Side-chain swaps in a nanobody against a phage tail assembly chaperone

The target was a tail assembly chaperone from a Pseudomonas phage, possibly just one domain of it.

Target sequence: MVARPSLNISLISALTVSTAEASARKAEAIERAWRSKMLESTQWLVIRDNEEMDMGEGTTLSAEQFKELLAYRQGLRDWPSTADFPNAEYRPVEPGWLEPVLQEHK

The binder was a 118-residue nanobody, numbered sequentially along its chain rather than by an antibody scheme.

Starting sequence: QVQLVESGGGLVQAGGSLRLSCAASGSIDSIILTGWYRQAPGKQRDFLAVIFDDGLKFYADSVKGRFTISRDNAKNTAYLQMNSLKVEDTAVYYCAARDSDDSGKRYWGQGTQVTVSS

In silico complex, binder last:
């Protein structure tokens, strides 16, 4: 009887790479969706600040909060280009005041 | 009180460049940011760029890559360098400044007209 053929090493390697690629694509999709949701959910703060500047009544965000908001949103825009992407542990850190403000808006 | 005076507006051909200046005077020590806005006829005044007292800068997506904000602290003057101008950049350009206090006190310049011709 001819020796039993071994499993195709190239096929096993291809399946292993395909599984790793699927996991990496899933992680990237999750992080892009999260990023898009955060950019979308914070956009109204930028719009409100612009309108308040035009209306002359003072802005609801302080100048320092506005700086923190813009820096956070820039971090979100840059997230897919950073070396740590798509590792959620290294997401841009939101300002501490942001979450309560977003909850009150809902 | 803070006074802001824009200058450098004018007529320029599409593809050209223009540099706007915003000279600040008065009680400017409390100013934490200076920004540029524009208003085209019949439109809302739109944010363009901001520079903070620590040198951080941010831009609206519509002008990123074409416009550069800067400041000369010795002259208390902010600048907006506008390159690759388009007809749709035609507007009155305003500089604005914000106080560091929590009330959001802000100051506006008088505006300078920029007209981009095709």

The target's site comprised helical residues from V46 to D54, a loop from G56 to S62, and helical residues from A63 to R77. All structures and binding changes here were computed, not observed. Each step was compared with the parent, the best design up to then.

The first step swapped D to E at position 102 in CDR3, where the aspartate had no steady hold on the target. The variant was predicted to be neither stronger nor weaker, so the parent stayed. The glutamate found no partner either, which probably made its extra length irrelevant.

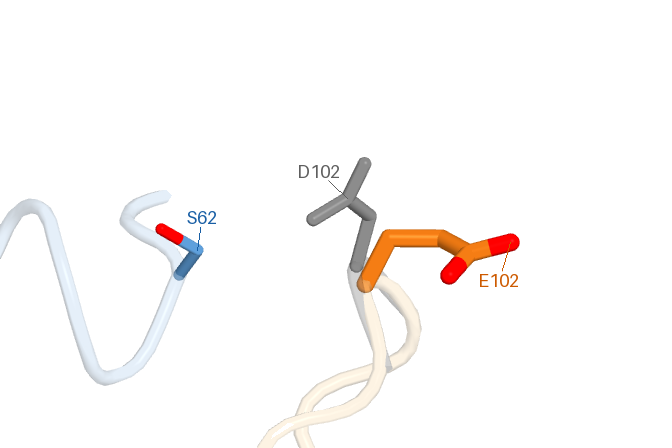
D to E at position 102 near target S62, with the old side chain gray, the new one orange and target residues blue. Dashes in these pictures mark polar contacts in a single prediction; some don't hold up in repeat predictions, and the text doesn't count them.

Next came F to A at position 52 in CDR2, where the ring lay against target K67. The variant was predicted to bind far more strongly and became the parent. Alanine still touched K67, while binder L33 gained contact with target F66 and K67, and binder D53 formed a salt bridge with K67. The ring had probably been keeping its neighbors from the helix.

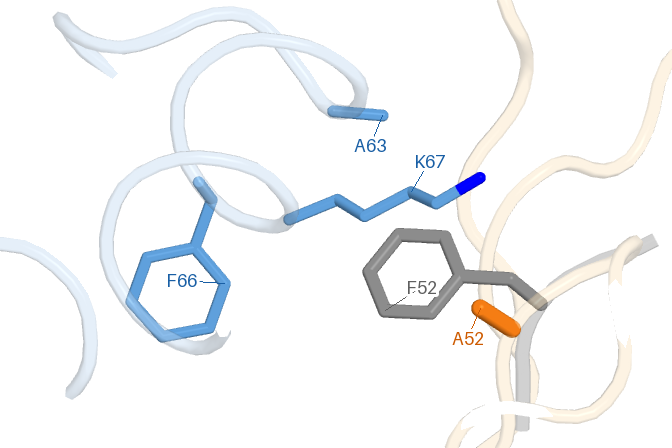
F to A at position 52, with target A63, F66 and K67.

The third step swapped A to P at position 52, replacing the methyl group beside target K67. Predicted binding weakened, and alanine stayed. Proline kept the contact, so the contacts did not explain the loss. Its rigid ring and missing amide hydrogen may have suited this backbone poorly.

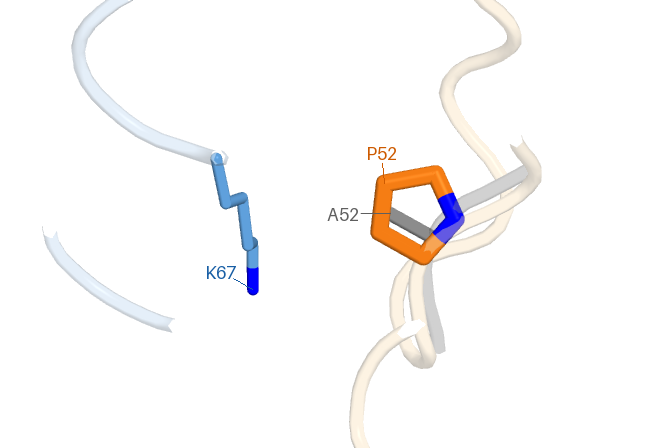
A to P at position 52, with target K67.

The fourth step was R to Y at position 98 in CDR3. The arginine made a salt bridge with target D49, hydrogen-bonded to T59 and the L61 backbone, and rested against M53, A63 and F66. Computed affinity fell sharply, and the swap was dropped. Tyrosine kept the nonpolar contacts but none of the polar ones, and binder L33 lost target A63 and F66. Filling the space was apparently not enough.

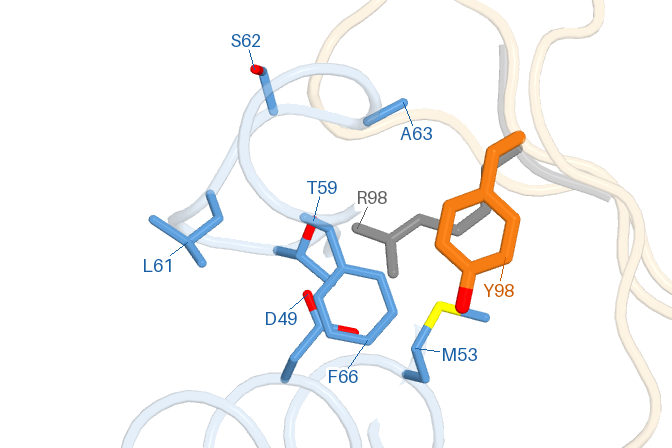
R to Y at position 98, with target D49, M53, T59 and F66.

R to E at position 98 then reversed the charge facing target D49. This variant was a far weaker predicted binder and was set aside. It could not be placed reliably on the target, plausibly because an acid would repel D49.

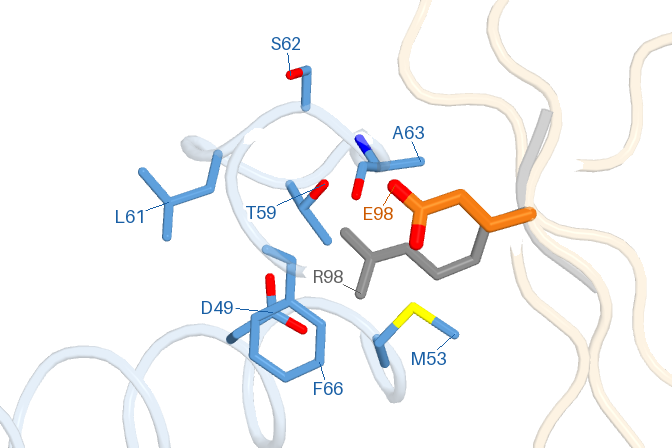
R to E at position 98, laid onto the parent's pose, with target D49, M53 and T59.

R to N at position 98 put a neutral amide in place of the arginine bridging to target D49. The variant was expected to bind far less strongly, and arginine stayed. Again the model found no dependable arrangement. Asparagine could donate hydrogen bonds, but likely lacked the necessary reach and charge.

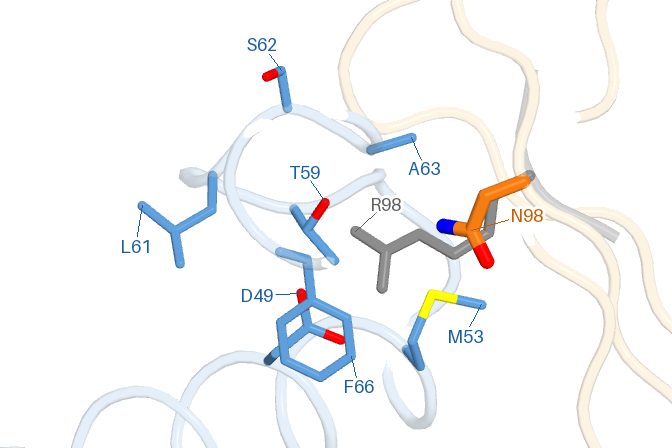
R to N at position 98, with target D49, T59 and L61.

The seventh step combined A to E at position 52, D to Q at 53, R to N at 98 and D to S at 102. On the target, A52 and D53 had engaged K67, R98 had bridged to D49, and D102 had grazed S62. Predicted binding was greatly weakened, and the set was dropped. No reliable complex emerged. Asparagine at 98 had been enough for that alone, so the other swaps could not be judged.

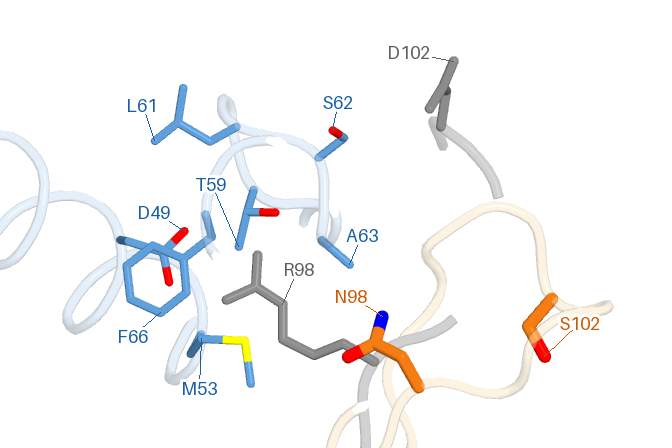
R to N at position 98 and D to S at 102, laid onto the parent's pose, with target D49, T59 and S62.

The eighth step combined Y to V at position 59, D to L at 99, G to R at 104 and R to G at 106. Binder Y59 had no lasting contact, D99 brushed target A63, and G104 brushed target G58 and T59. Binder R106 lay against target M53 and G58 and hydrogen-bonded to the backbone of E52, M53 and M55. Computed affinity rose, and all four swaps entered the parent.

Binder R104 now lay along target T59, L61 and S62, bonding to T59 through its backbone and to the T60 backbone through its side chain. Binder I32 reached target K67, and K105 reached E57. V59 and L99 added no contacts, and G106 only skimmed target M53. The new grip on the loop may have outweighed the bonds lost at 106, though no swap was isolated.

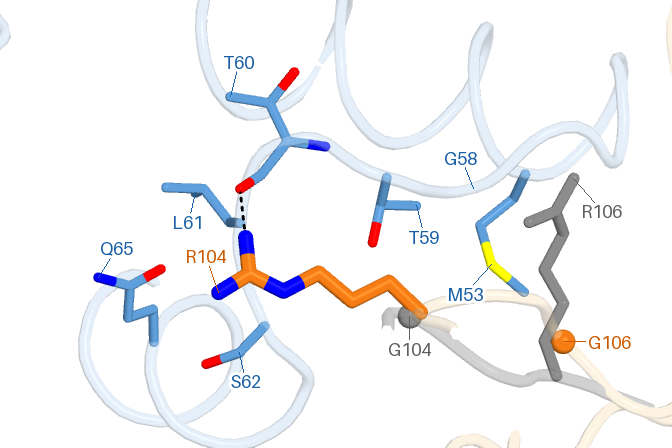
G to R at position 104 and R to G at 106, with target M53, T59, T60, L61 and S62.

The ninth step made I to M at position 32 and L to D at 33, both in CDR1, with D to G at 53 and R to H at 104. On the target, I32 had touched A63, E64 and K67, L33 had touched F66 and K67, D53 had bridged to K67, and R104 had held the loop. The variant was a much weaker predicted binder and was discarded. Histidine kept most loop contacts, but the other three positions all lost K67. An acid beside the nonpolar target F66 may also have cost something, though the effects could not be separated.

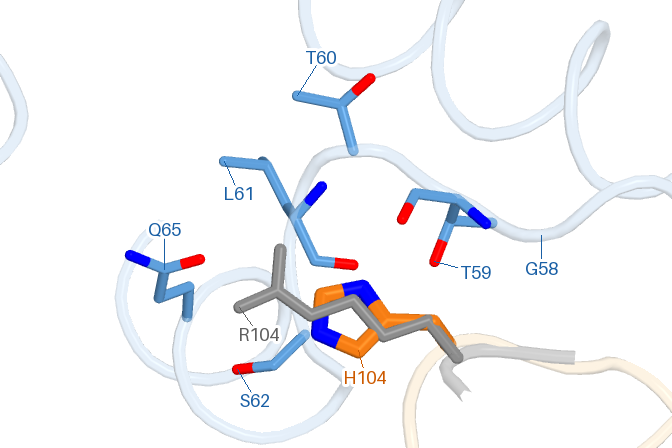
R to H at position 104, with target T59, T60, L61 and S62.

I to L at position 32 reshaped the side chain against target A63, E64 and K67. The variant was predicted to bind about as strongly, and isoleucine stayed. Leucine met the same residues, suggesting that the branch point mattered little.

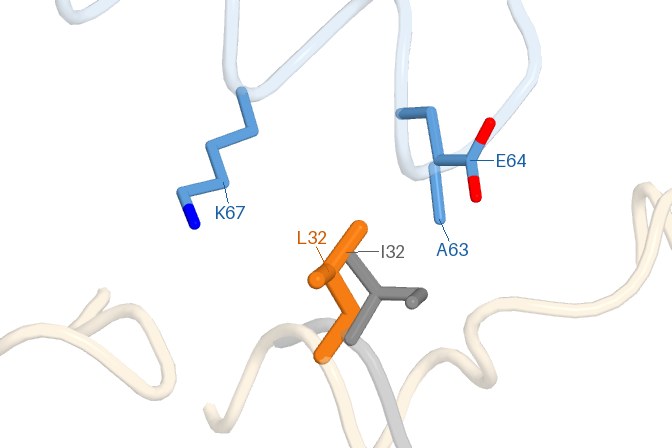
I to L at position 32, with target A63, E64 and K67.

The eleventh step combined V to Y at position 59, R to E at 98, S to E at 100 and K to R at 105. Binder V59 had no steady partner, while R98 bridged to target D49, S100 grazed E64 and K105 touched E57. Modelled binding was severely weakened, and the parent stayed. The complex could not be confidently modelled, as with glutamate at 98 alone, the likely main cause.

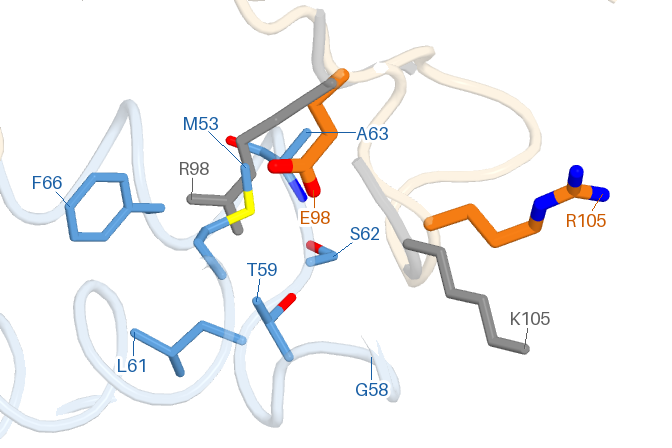
R to E at position 98 and K to R at 105, laid onto the parent's pose, with target M53, G58, T59 and F66.

With S to N at position 103, where serine only skimmed target G58, computed affinity held roughly steady, and serine stayed. Asparagine made no lasting contact, so this position seemed peripheral.

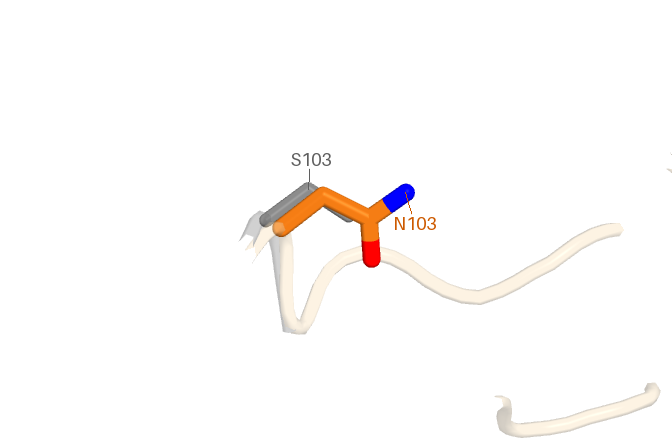
S to N at position 103, with no target residue near enough to draw.

D to P at position 53 removed a salt bridge with target K67. The variant was the stronger predicted binder and became the parent. Proline had no steady contact itself, but binder L56 now met target K67, F58 reached R73, and the V59 backbone hydrogen-bonded to R77. Proline may have fixed CDR2 in a shape that followed the helix better.

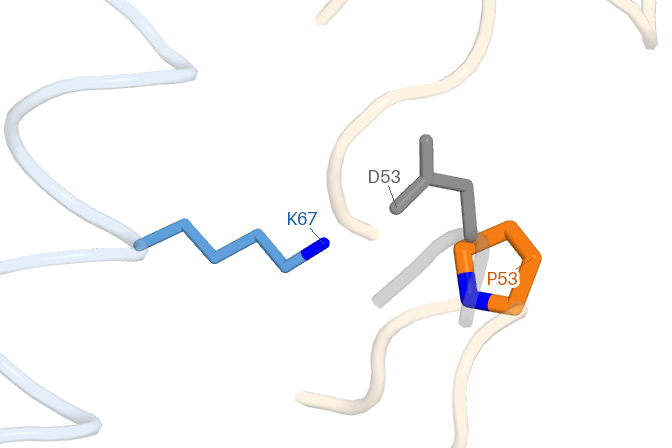
D to P at position 53, with target K67.

K to R at position 105 changed the basic residue resting on target E57. The variant was expected to bind about as strongly, and lysine stayed. Arginine kept the contact, probably because it too was long and positive.

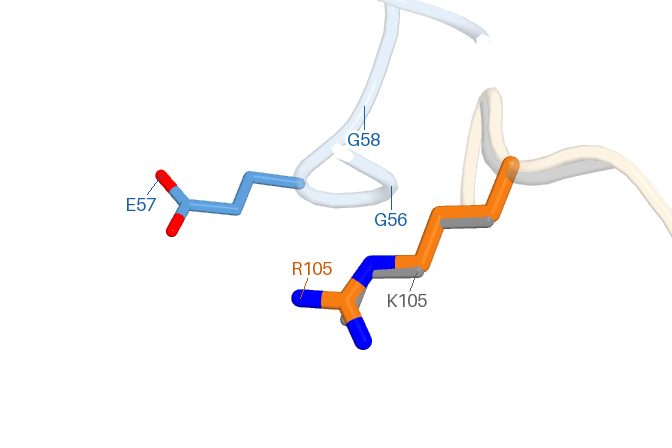
K to R at position 105, with target G56, E57 and G58.

R to Y at position 104 replaced the arginine lying along target T59 to S62. Predicted binding weakened, and the swap was dropped. Tyrosine kept the backbone bonds to target T59 and touched T60, L61 and S62, but lost its packing against T59 and the hydrogen bond to the T60 backbone. Arginine's flexible reach and donor groups likely suited the loop better.

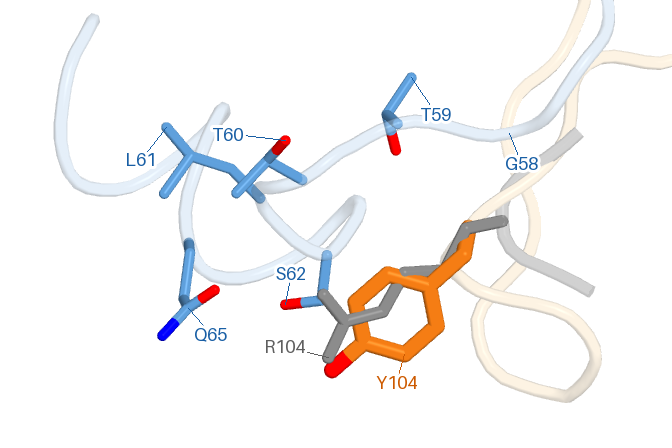
R to Y at position 104, with target T59, T60, L61 and S62.

R to Y at position 98 was tried on this later parent, whose arginine still bonded to target D49 and T59. Computed affinity dropped steeply, and arginine stayed. Tyrosine again made only nonpolar contacts, while binder R104 lost target L61 and K105 lost E57. The gains elsewhere had apparently not made these polar bonds dispensable.

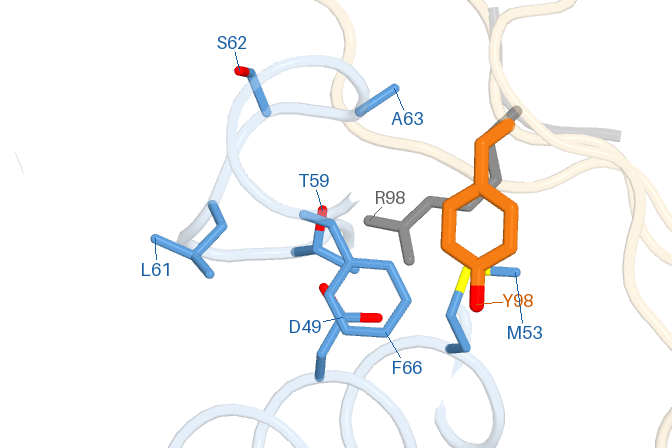
R to Y at position 98, with target D49, M53, T59 and F66.

K to N at position 105 shortened and neutralized the side chain on target E57. The variant was the weaker predicted binder and was not kept. Asparagine traded E57 for a hydrogen bond to the target G58 backbone, and binder R45 and F47 lost their backbone bonds to target N50. The whole binder may have shifted slightly.

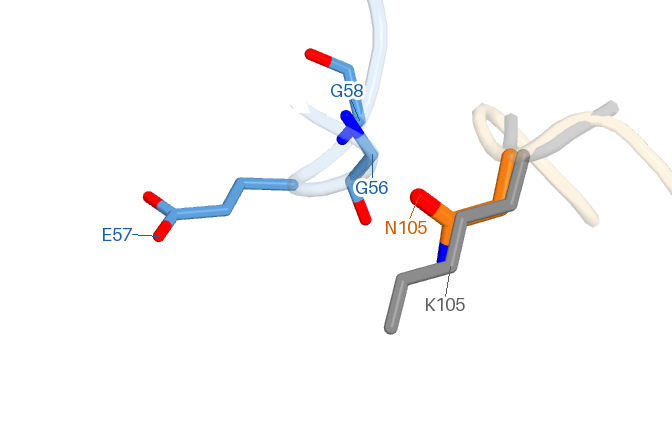
K to N at position 105, with target G56, E57 and G58.

The best design was the parent from the thirteenth step, carrying A52, P53, V59, L99, R104 and G106. It was predicted to bind far better than the start, with a confidently modelled interface.

Final sequence: QVQLVESGGGLVQAGGSLRLSCAASGSIDSIILTGWYRQAPGKQRDFLAVIAPDGLKFVADSVKGRFTISRDNAKNTAYLQMNSLKVEDTAVYYCAARLSDDSRKGYWGQGTQVTVSS

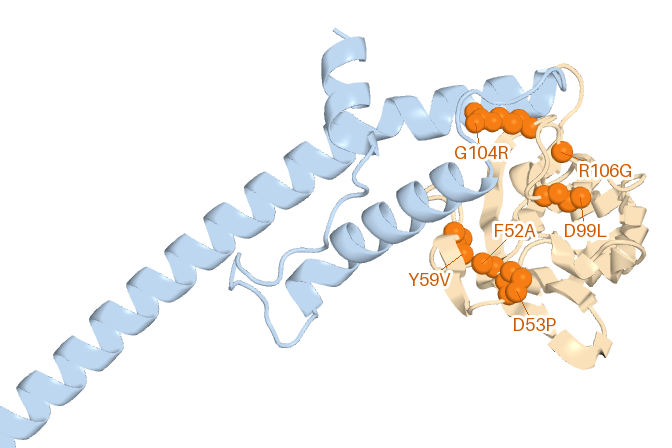
The final complex, with the target pale blue, the binder pale orange and side chains differing from the start as orange spheres.

Above all, the predictions favored arginine at binder position 98, pairing with target D49 and bonding to T59 beside M53 and F66. Along the target loop they favored arginine at 104 and a long basic residue at 105. Near target K67 they favored alanine at 52, proline at 53, and isoleucine or leucine at 32. Positions 102 and 103 tolerated the conservative swaps tried.

The rest of the modelled interface was never tested singly. Binder Y37 and W108 covered target M53, R45 and F47 held N50, and R45 paired with target D54. Binder L33, D54 and L56 met target K67, F58 lay along L70 to R77, and D61 paired with R77. The predictions argued against aromatic, acidic or short side chains at 98, phenylalanine or proline at 52, tyrosine at 104 and asparagine at 105.